A phenylalanine in one loop of the target, a DUF7352 domain-containing protein from unclassified Caudoviricetes, stands out at this site: side chains from several helices of a 71-residue minibinder gather around its ring. All structures and binding effects described here are computed, not measured.

Target sequence: MITIWKYTVPVTDSTGFIVKDAKLICVLSAALTPNTDPRKHEIDIWVVVDRSQITEPLTVPIEIRGTGNPLFEVGDFIGTVRDGDFLVWHVFTGADFKGWKVANYG

Starting binder: SPYNSPAFRKFEGLSDDELLQKFIEIIAKLLGISDEEVKQKIRKGFFEKREELKDDLEGLFNYTFSYVINN

Predicted structure:
């Protein structure tokens, strides 16, 4: 079964999540996590998975960069999200994950 | 980016000290923390990139905020 799963990560330069109990097909999109605590700065990331295929747990590295910040050691672009009036986050996979979708759809 | 969003245009032309004080005020609200350790981190991040990002106030703010949460 192909479906969409969601992971939540904190806003920080380098973070990630682990996909288990399914095969990762691709990373889909990102948006700011809705939060009642205005001090929490988190990002939701959606992925497409195949639950009919159980593979070893896969760490998906995530790199987050604010507008104007140095853009080094990032992989593929996921999305840009606004965090209130003053903050904008640009979300990428990690550098080692660059081209992952193409490499895994052979 | 040479374009500041509307939220940052009102800070154009401020002195470095005035701009820093605005950043301290906003970041303290966003984090819910205003102790001296946080203020020193804001100051350090701000001045580290002030010259590089001088007219890009949004970029400077985002860098300064990121510096605080990652250090």
């Amino acid at each position: 079964m192909i479906t969409i799963w969601k992971y939540t990560v904190p806003v920080t330069d380098s973070t990630g999540f682990i996909v288990k109990d399914a095969k990762l097909i691709c990373v889909l999109s990102a948006a700011l996590t809705p939060n009642t605590d205005p001090r929490k700065h988190e990002i939701d990331i959606w992925v497409v998975v195949d639950r009919s295929q159980i593979t070893e747990p896969l760490t998906v590295p995530i790199e987050i960069r604010g507008t104007g910040n140095p853009l080094f050691e990032v992989g593929d672009f996921i999305g840009t999200v606004r965090d209130g009036d003053f903050l904008v986050w640009h979300v990428f996979t990690g550098a080692d994950f660059k081209g992952w979708k193409v490499a895994n759809y052979g | 980016s040479p374009y500041n969003s509307p939220a940052f245009r009102k800070f154009e032309g401020l002195s470095d000290d005035e701009l820093l004080q605005k950043f301290i005020e906003i970041i303290a609200k966003l984090l819910g923390i205003s102790d001296e350790e946080v203020k020193q981190k804001i100051r350090k991040g701000f001045f580290e990139k002030r010259e590089e990002l001088k007219d890009d106030l949004e970029g400077l703010f985002n860098y300064t905020f990121s510096y605080v949460i990652n250090n």

That phenylalanine is target F86, surrounded by binder A7, F8, I26 and F61. The binder's fourth helix supplies most of the remaining interface. Each edit changes the binder, and the starting design is the first lead.

## Design 1: Position 56

D56->A is predicted to reduce affinity sharply compared with the current lead. This loop aspartate only grazes target G68, yet the alanine variant cannot be placed reliably on the target. So faint a contact does not explain the loss; the aspartate may instead help shape its own loop.

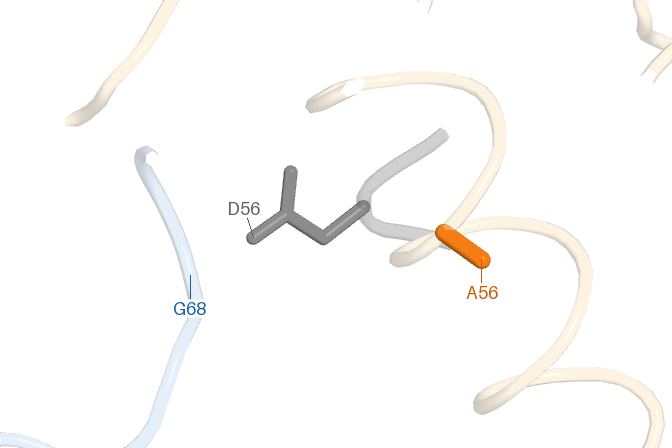
D56->A overlaid on the earlier pose near target G68, with the old side chain gray, the new one orange and target residues blue. Here and below, any dashes link polar atoms that lie close in one sampled model; only those that persist from model to model count as bonds in the text.

## Design 2: Positions 6, 11 and 70

The binder bearing P6->A + F11->L + N70->S is expected to engage the target less tightly than the current lead. In helix 1, P6 has no stable contact and F11 just brushes target F86, whereas N70 in helix 4 hydrogen-bonds to target T12 and D13. The variant's placement is uncertain. Serine may be too short to keep those bonds, but that edit is not tested alone.

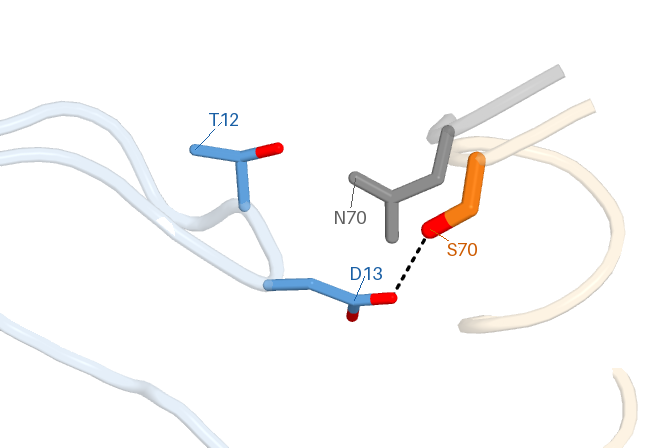
N70->S with target T12 and D13.

## Design 3: Position 65

Here's the takeaway for F65->L: predicted binding deteriorates greatly. In helix 4, F65 rests against target H41, L87 and W89, and with leucine no dependable complex emerges. A smaller, branched side chain probably cannot replace a broad ring among these aromatic and aliphatic neighbours.

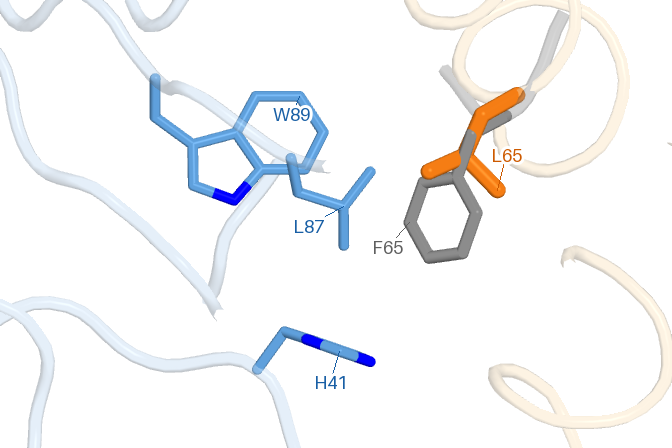
F65->L with target H41, L87 and W89.

## Design 4: Position 31

For modelled binding, L31->Y is beneficial. Both side chains at this helix 2 position only skim target R39. Elsewhere, binder L53 and N62 gain packing against target G68 and T67, respectively, and binder S66 gains a hydrogen bond to target N69, while binder L30 stops packing against target H41. This suggests an indirect benefit from a shift in how the binder sits. The variant becomes the current lead.

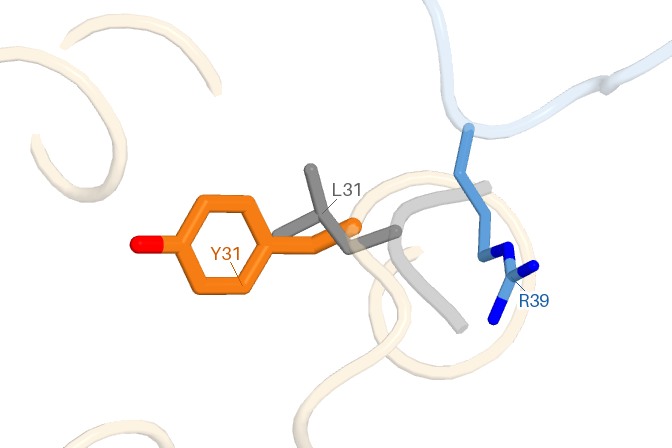
L31->Y with target R39.

## Design 5: Positions 7, 11 and 49

Given A7->S + F11->M + K49->I, the variant is expected to roughly equal the current lead in binding. In helix 1, serine keeps alanine's contact with target F86 but loses target D85, and methionine touches that ring as lightly as phenylalanine does. In helix 3, isoleucine gives up lysine's packing against target P70. The lost contacts appear dispensable in this combination, and the lead is unchanged.

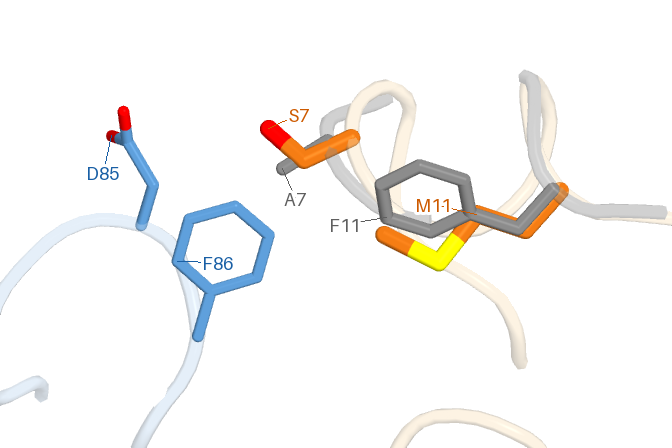
A7->S + F11->M with target D85 and F86.

## Design 6: Positions 31, 49 and 70

Y31->V + K49->Y + N70->D weakens predicted binding. Binder position 31 still grazes target R39, and position 49 still meets target P70. The new aspartate keeps hydrogen bonds to target T12 and the backbone of target D13, but brings a negative charge beside the latter's carboxylate. Binder L30, L53 and N62 also lose some packing. Repulsion is a plausible cause, though the other edits may contribute.

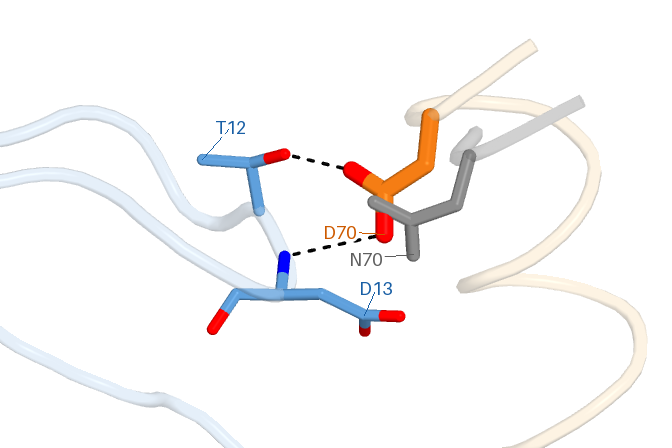
N70->D with target T12 and D13.

## Design 7: Positions 61, 66 and 69

F61->Y + S66->L + I69->L is predicted to reduce affinity severely. Along the lead's helix 4, F61 lies against target F86 and L87, S66 hydrogen-bonds to target N69, and I69 meets target V11. The variant has no trustworthy docking. Leucine cannot make serine's bond, and tyrosine adds a hydroxyl to greasy surroundings, so either could be costly.

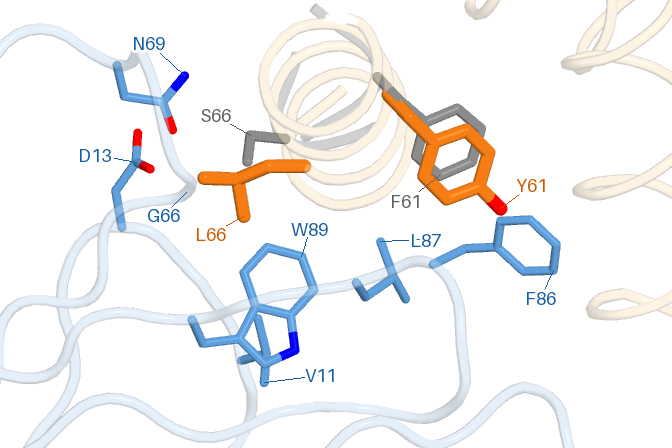
S66->L + F61->Y with target residues including N69, F86 and L87.

## Design 8: Position 25

The binder bearing E25->K is modelled to engage the target far less tightly than the current lead. E25, in helix 2, makes no persistent target contact, yet reversing its charge leaves the binding arrangement unresolved. The contacts offer no explanation.

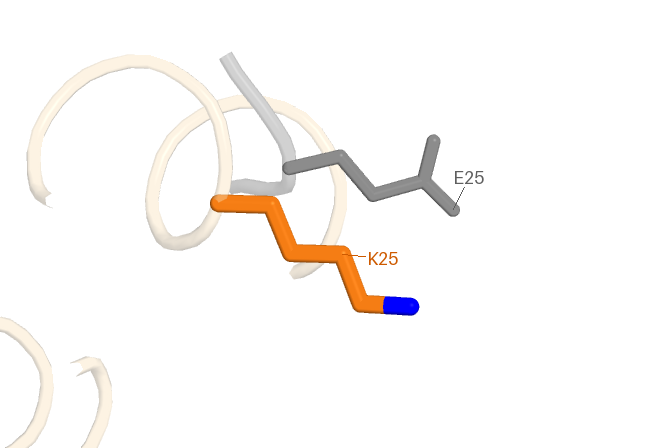
E25->K, with no target residue near enough to draw.

## Design 9: Positions 32, 65 and 69

With G32->A + F65->Y + I69->G, computed binding deteriorates steeply. In the lead, loop residue G32 brushes target R39, F65 nestles against target H41, L87 and W89, and I69 covers target V11. No reliable complex is found afterwards. The added hydroxyl may fit poorly, and glycine both removes packing and tends to loosen helices, but these effects cannot be separated.

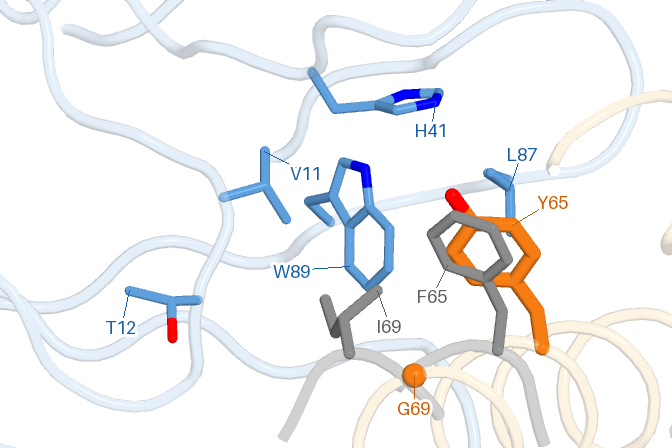
F65->Y + I69->G with target V11, T12, H41, L87 and W89.

## Design 10: Positions 33, 56 and 64

For predicted binding, I33->S + D56->N + T64->P is highly beneficial. Binder positions 33, in a loop, and 64, in helix 4, have no lasting target contact before or after. Position 56 goes from no stable contact to lightly touching target T67. Elsewhere, binder F11 now packs against target F86, and binder E58 packs against and hydrogen-bonds to target T67, while binder Y63 loses its backbone bond to target N69.

Proline often bends a helix and might reposition this one. Asparagine, unlike alanine, could preserve aspartate's local hydrogen bonding. No edit can be credited alone, and all three join Y31 in the current lead.

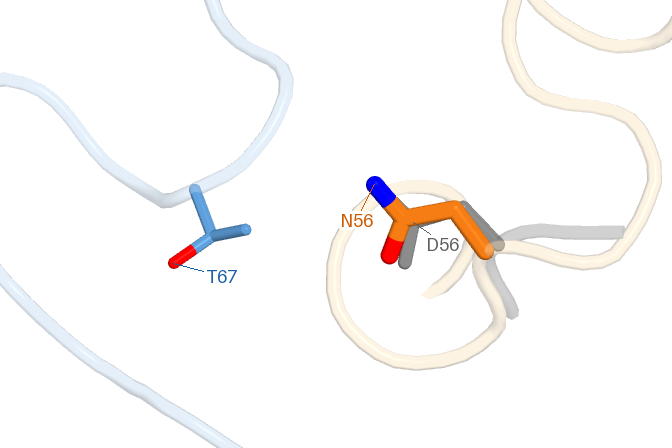
D56->N with target T67.

## Design 11: Position 29

Given K29->E, the variant is expected to fall far short of the current lead in binding. K29, in helix 2, scarcely reaches target R39, and the glutamate variant cannot be positioned with confidence. An acid near arginine might seem attractive, so this contact does not account for the result.

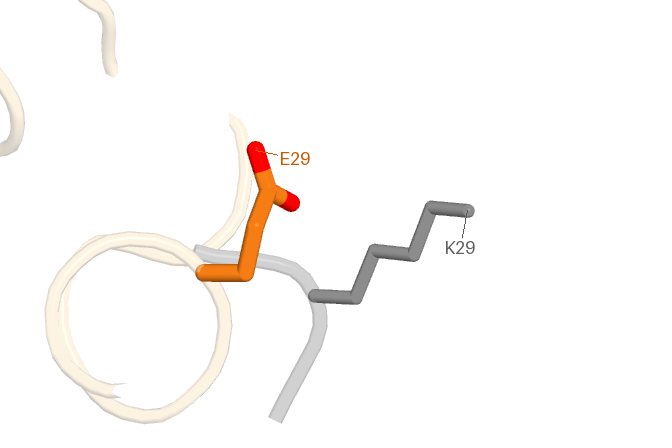
K29->E overlaid on the earlier pose, with no target residue near enough to draw.

## Design 12: Positions 25, 29 and 40

E25->K + K29->E + Q40->E leaves predicted binding about as is. Binder position 29 still skims target R39, while 25 and 40, the latter in helix 3, remain without stable contacts. Positions 25 and 29 lie a helical turn apart, so the lysine might relieve repulsion between neighbouring glutamates, although Q40->E could also matter. The lead is unchanged.

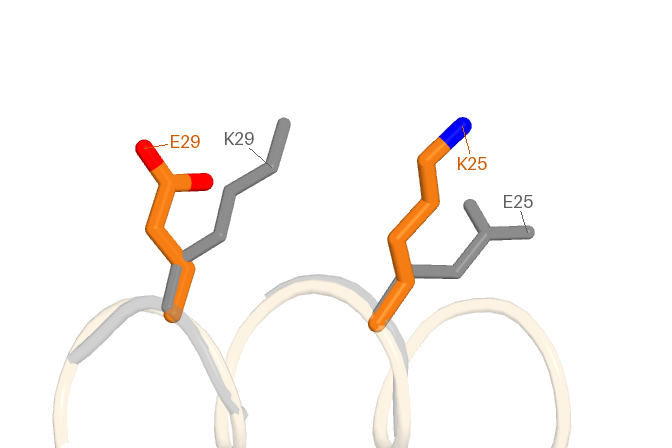
K29->E + E25->K, with no target residue within drawing range.

## Design 13: Positions 32, 58 and 61

G32->H + E58->K + F61->M is predicted to reduce affinity greatly. In the lead, G32 grazes target R39, E58 hydrogen-bonds to target T67 and leans on target V88, and F61 meets target F86 and L87. The variant yields no convincing placement. Disturbing the glutamate's bond or the ring's packing could explain this, as could replacing a flexible loop glycine.

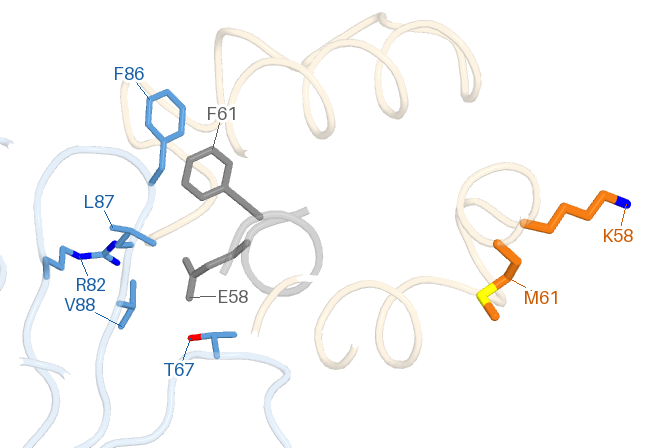
E58->K + F61->M overlaid on the earlier pose, with target T67, R82, F86, L87 and V88.

## Design 14: Position 25

The binder bearing E25->K is expected to engage the target about as tightly as the current lead, which is retained. Neither side chain holds a target contact. The same edit is very damaging in design 8, so its predicted effect depends on the surrounding sequence.

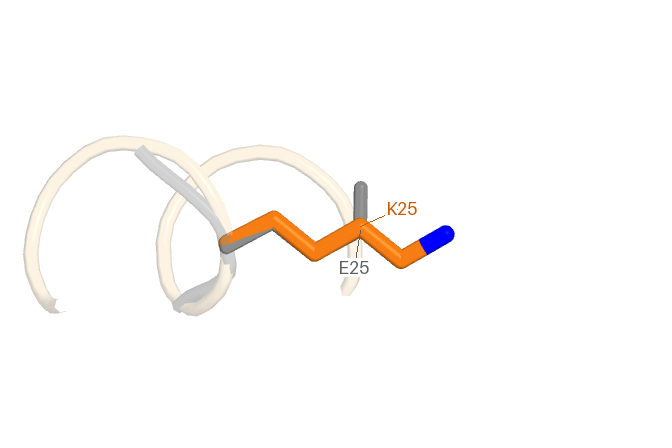
E25->K, with no target residue close enough to show.

## Design 15: Position 66

The takeaway for S66->G is that modelled binding deteriorates sharply. The serine hydrogen-bonds to target N69, and without it the binder's position becomes uncertain. Glycine removes that hydroxyl and may also destabilize helix 4.

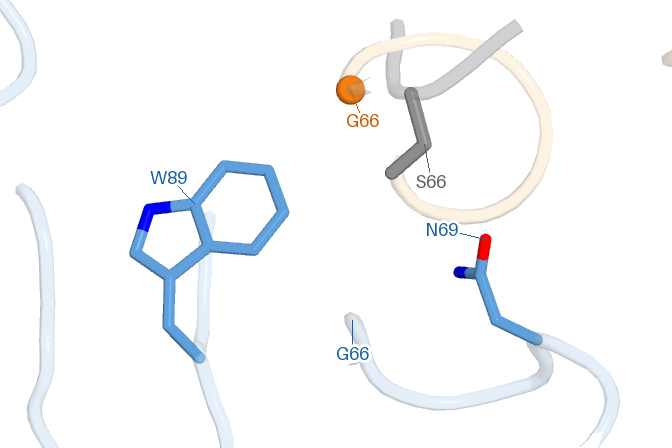
S66->G overlaid on the earlier pose, with target G66, N69 and W89.

## Design 16: Position 62

N62->M weakens predicted binding. In helix 4, N62 packs against target G66, L87 and W89 and hydrogen-bonds to target N69 and the backbone of target V88. Methionine keeps that packing and extends it to target T67 and V88, but makes neither bond. Binder I69 also trades target T12 for target W89. Extra packing apparently does not repay the lost polar contacts.

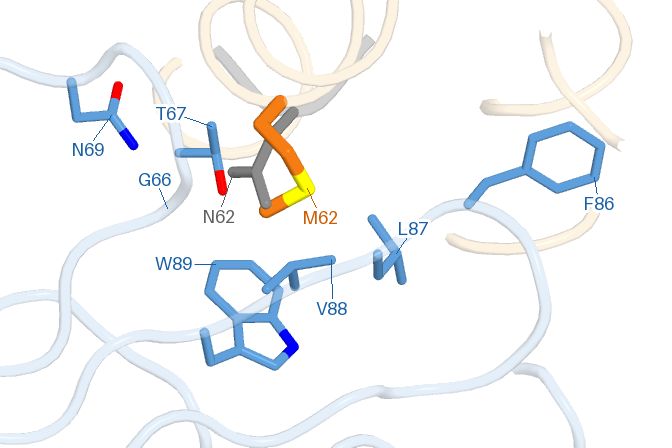
N62->M with target G66, T67, N69, F86, L87, V88 and W89.

## What this target wants

Design 10 is the best overall. It carries L31->Y + I33->S + D56->N + T64->P and is predicted to bind far better than the start, with a confidently modelled interface.

Final binder: SPYNSPAFRKFEGLSDDELLQKFIEIIAKLYGSSDEEVKQKIRKGFFEKREELKDNLEGLFNYPFSYVINN

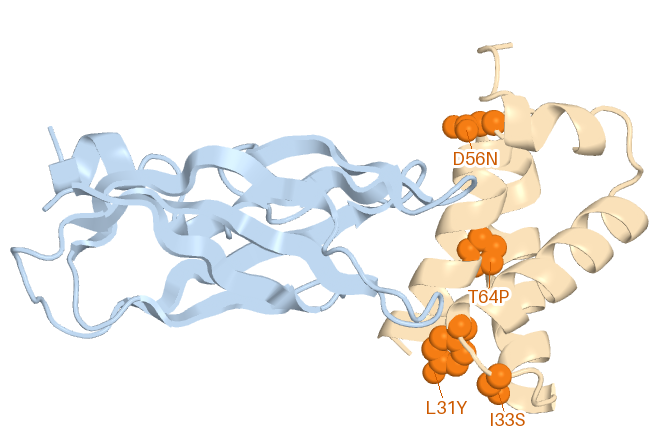
The final complex, with the target pale blue, the binder pale orange and side chains that differ from the start as orange spheres.

The predictions favor a hydrophobic cradle around target F86 and L87, formed by binder A7, F8, F11, I26, L30 and F61, with some latitude at 7 and 11. At binder position 65, facing target H41, L87 and W89, they prefer phenylalanine to leucine.

They also favor polar partners along helix 4: N62 for the backbone of target V88, N62 and S66 for target N69, E58 for target T67, and neutral N70 for target T12 and D13. Single edits support the choices at 62, 65 and 66, whereas those at 58, 61 and 70 rest on contacts and combined edits.

The modelling argues against trading these hydrogen bonds for bulk, putting glycine in helix 4 and, more tentatively, placing an acid beside target D13. Peripheral positions deserve care too: every retained edit makes little direct contact, and charge reversals on helix 2 range from harmless to very costly depending on the rest of the binder.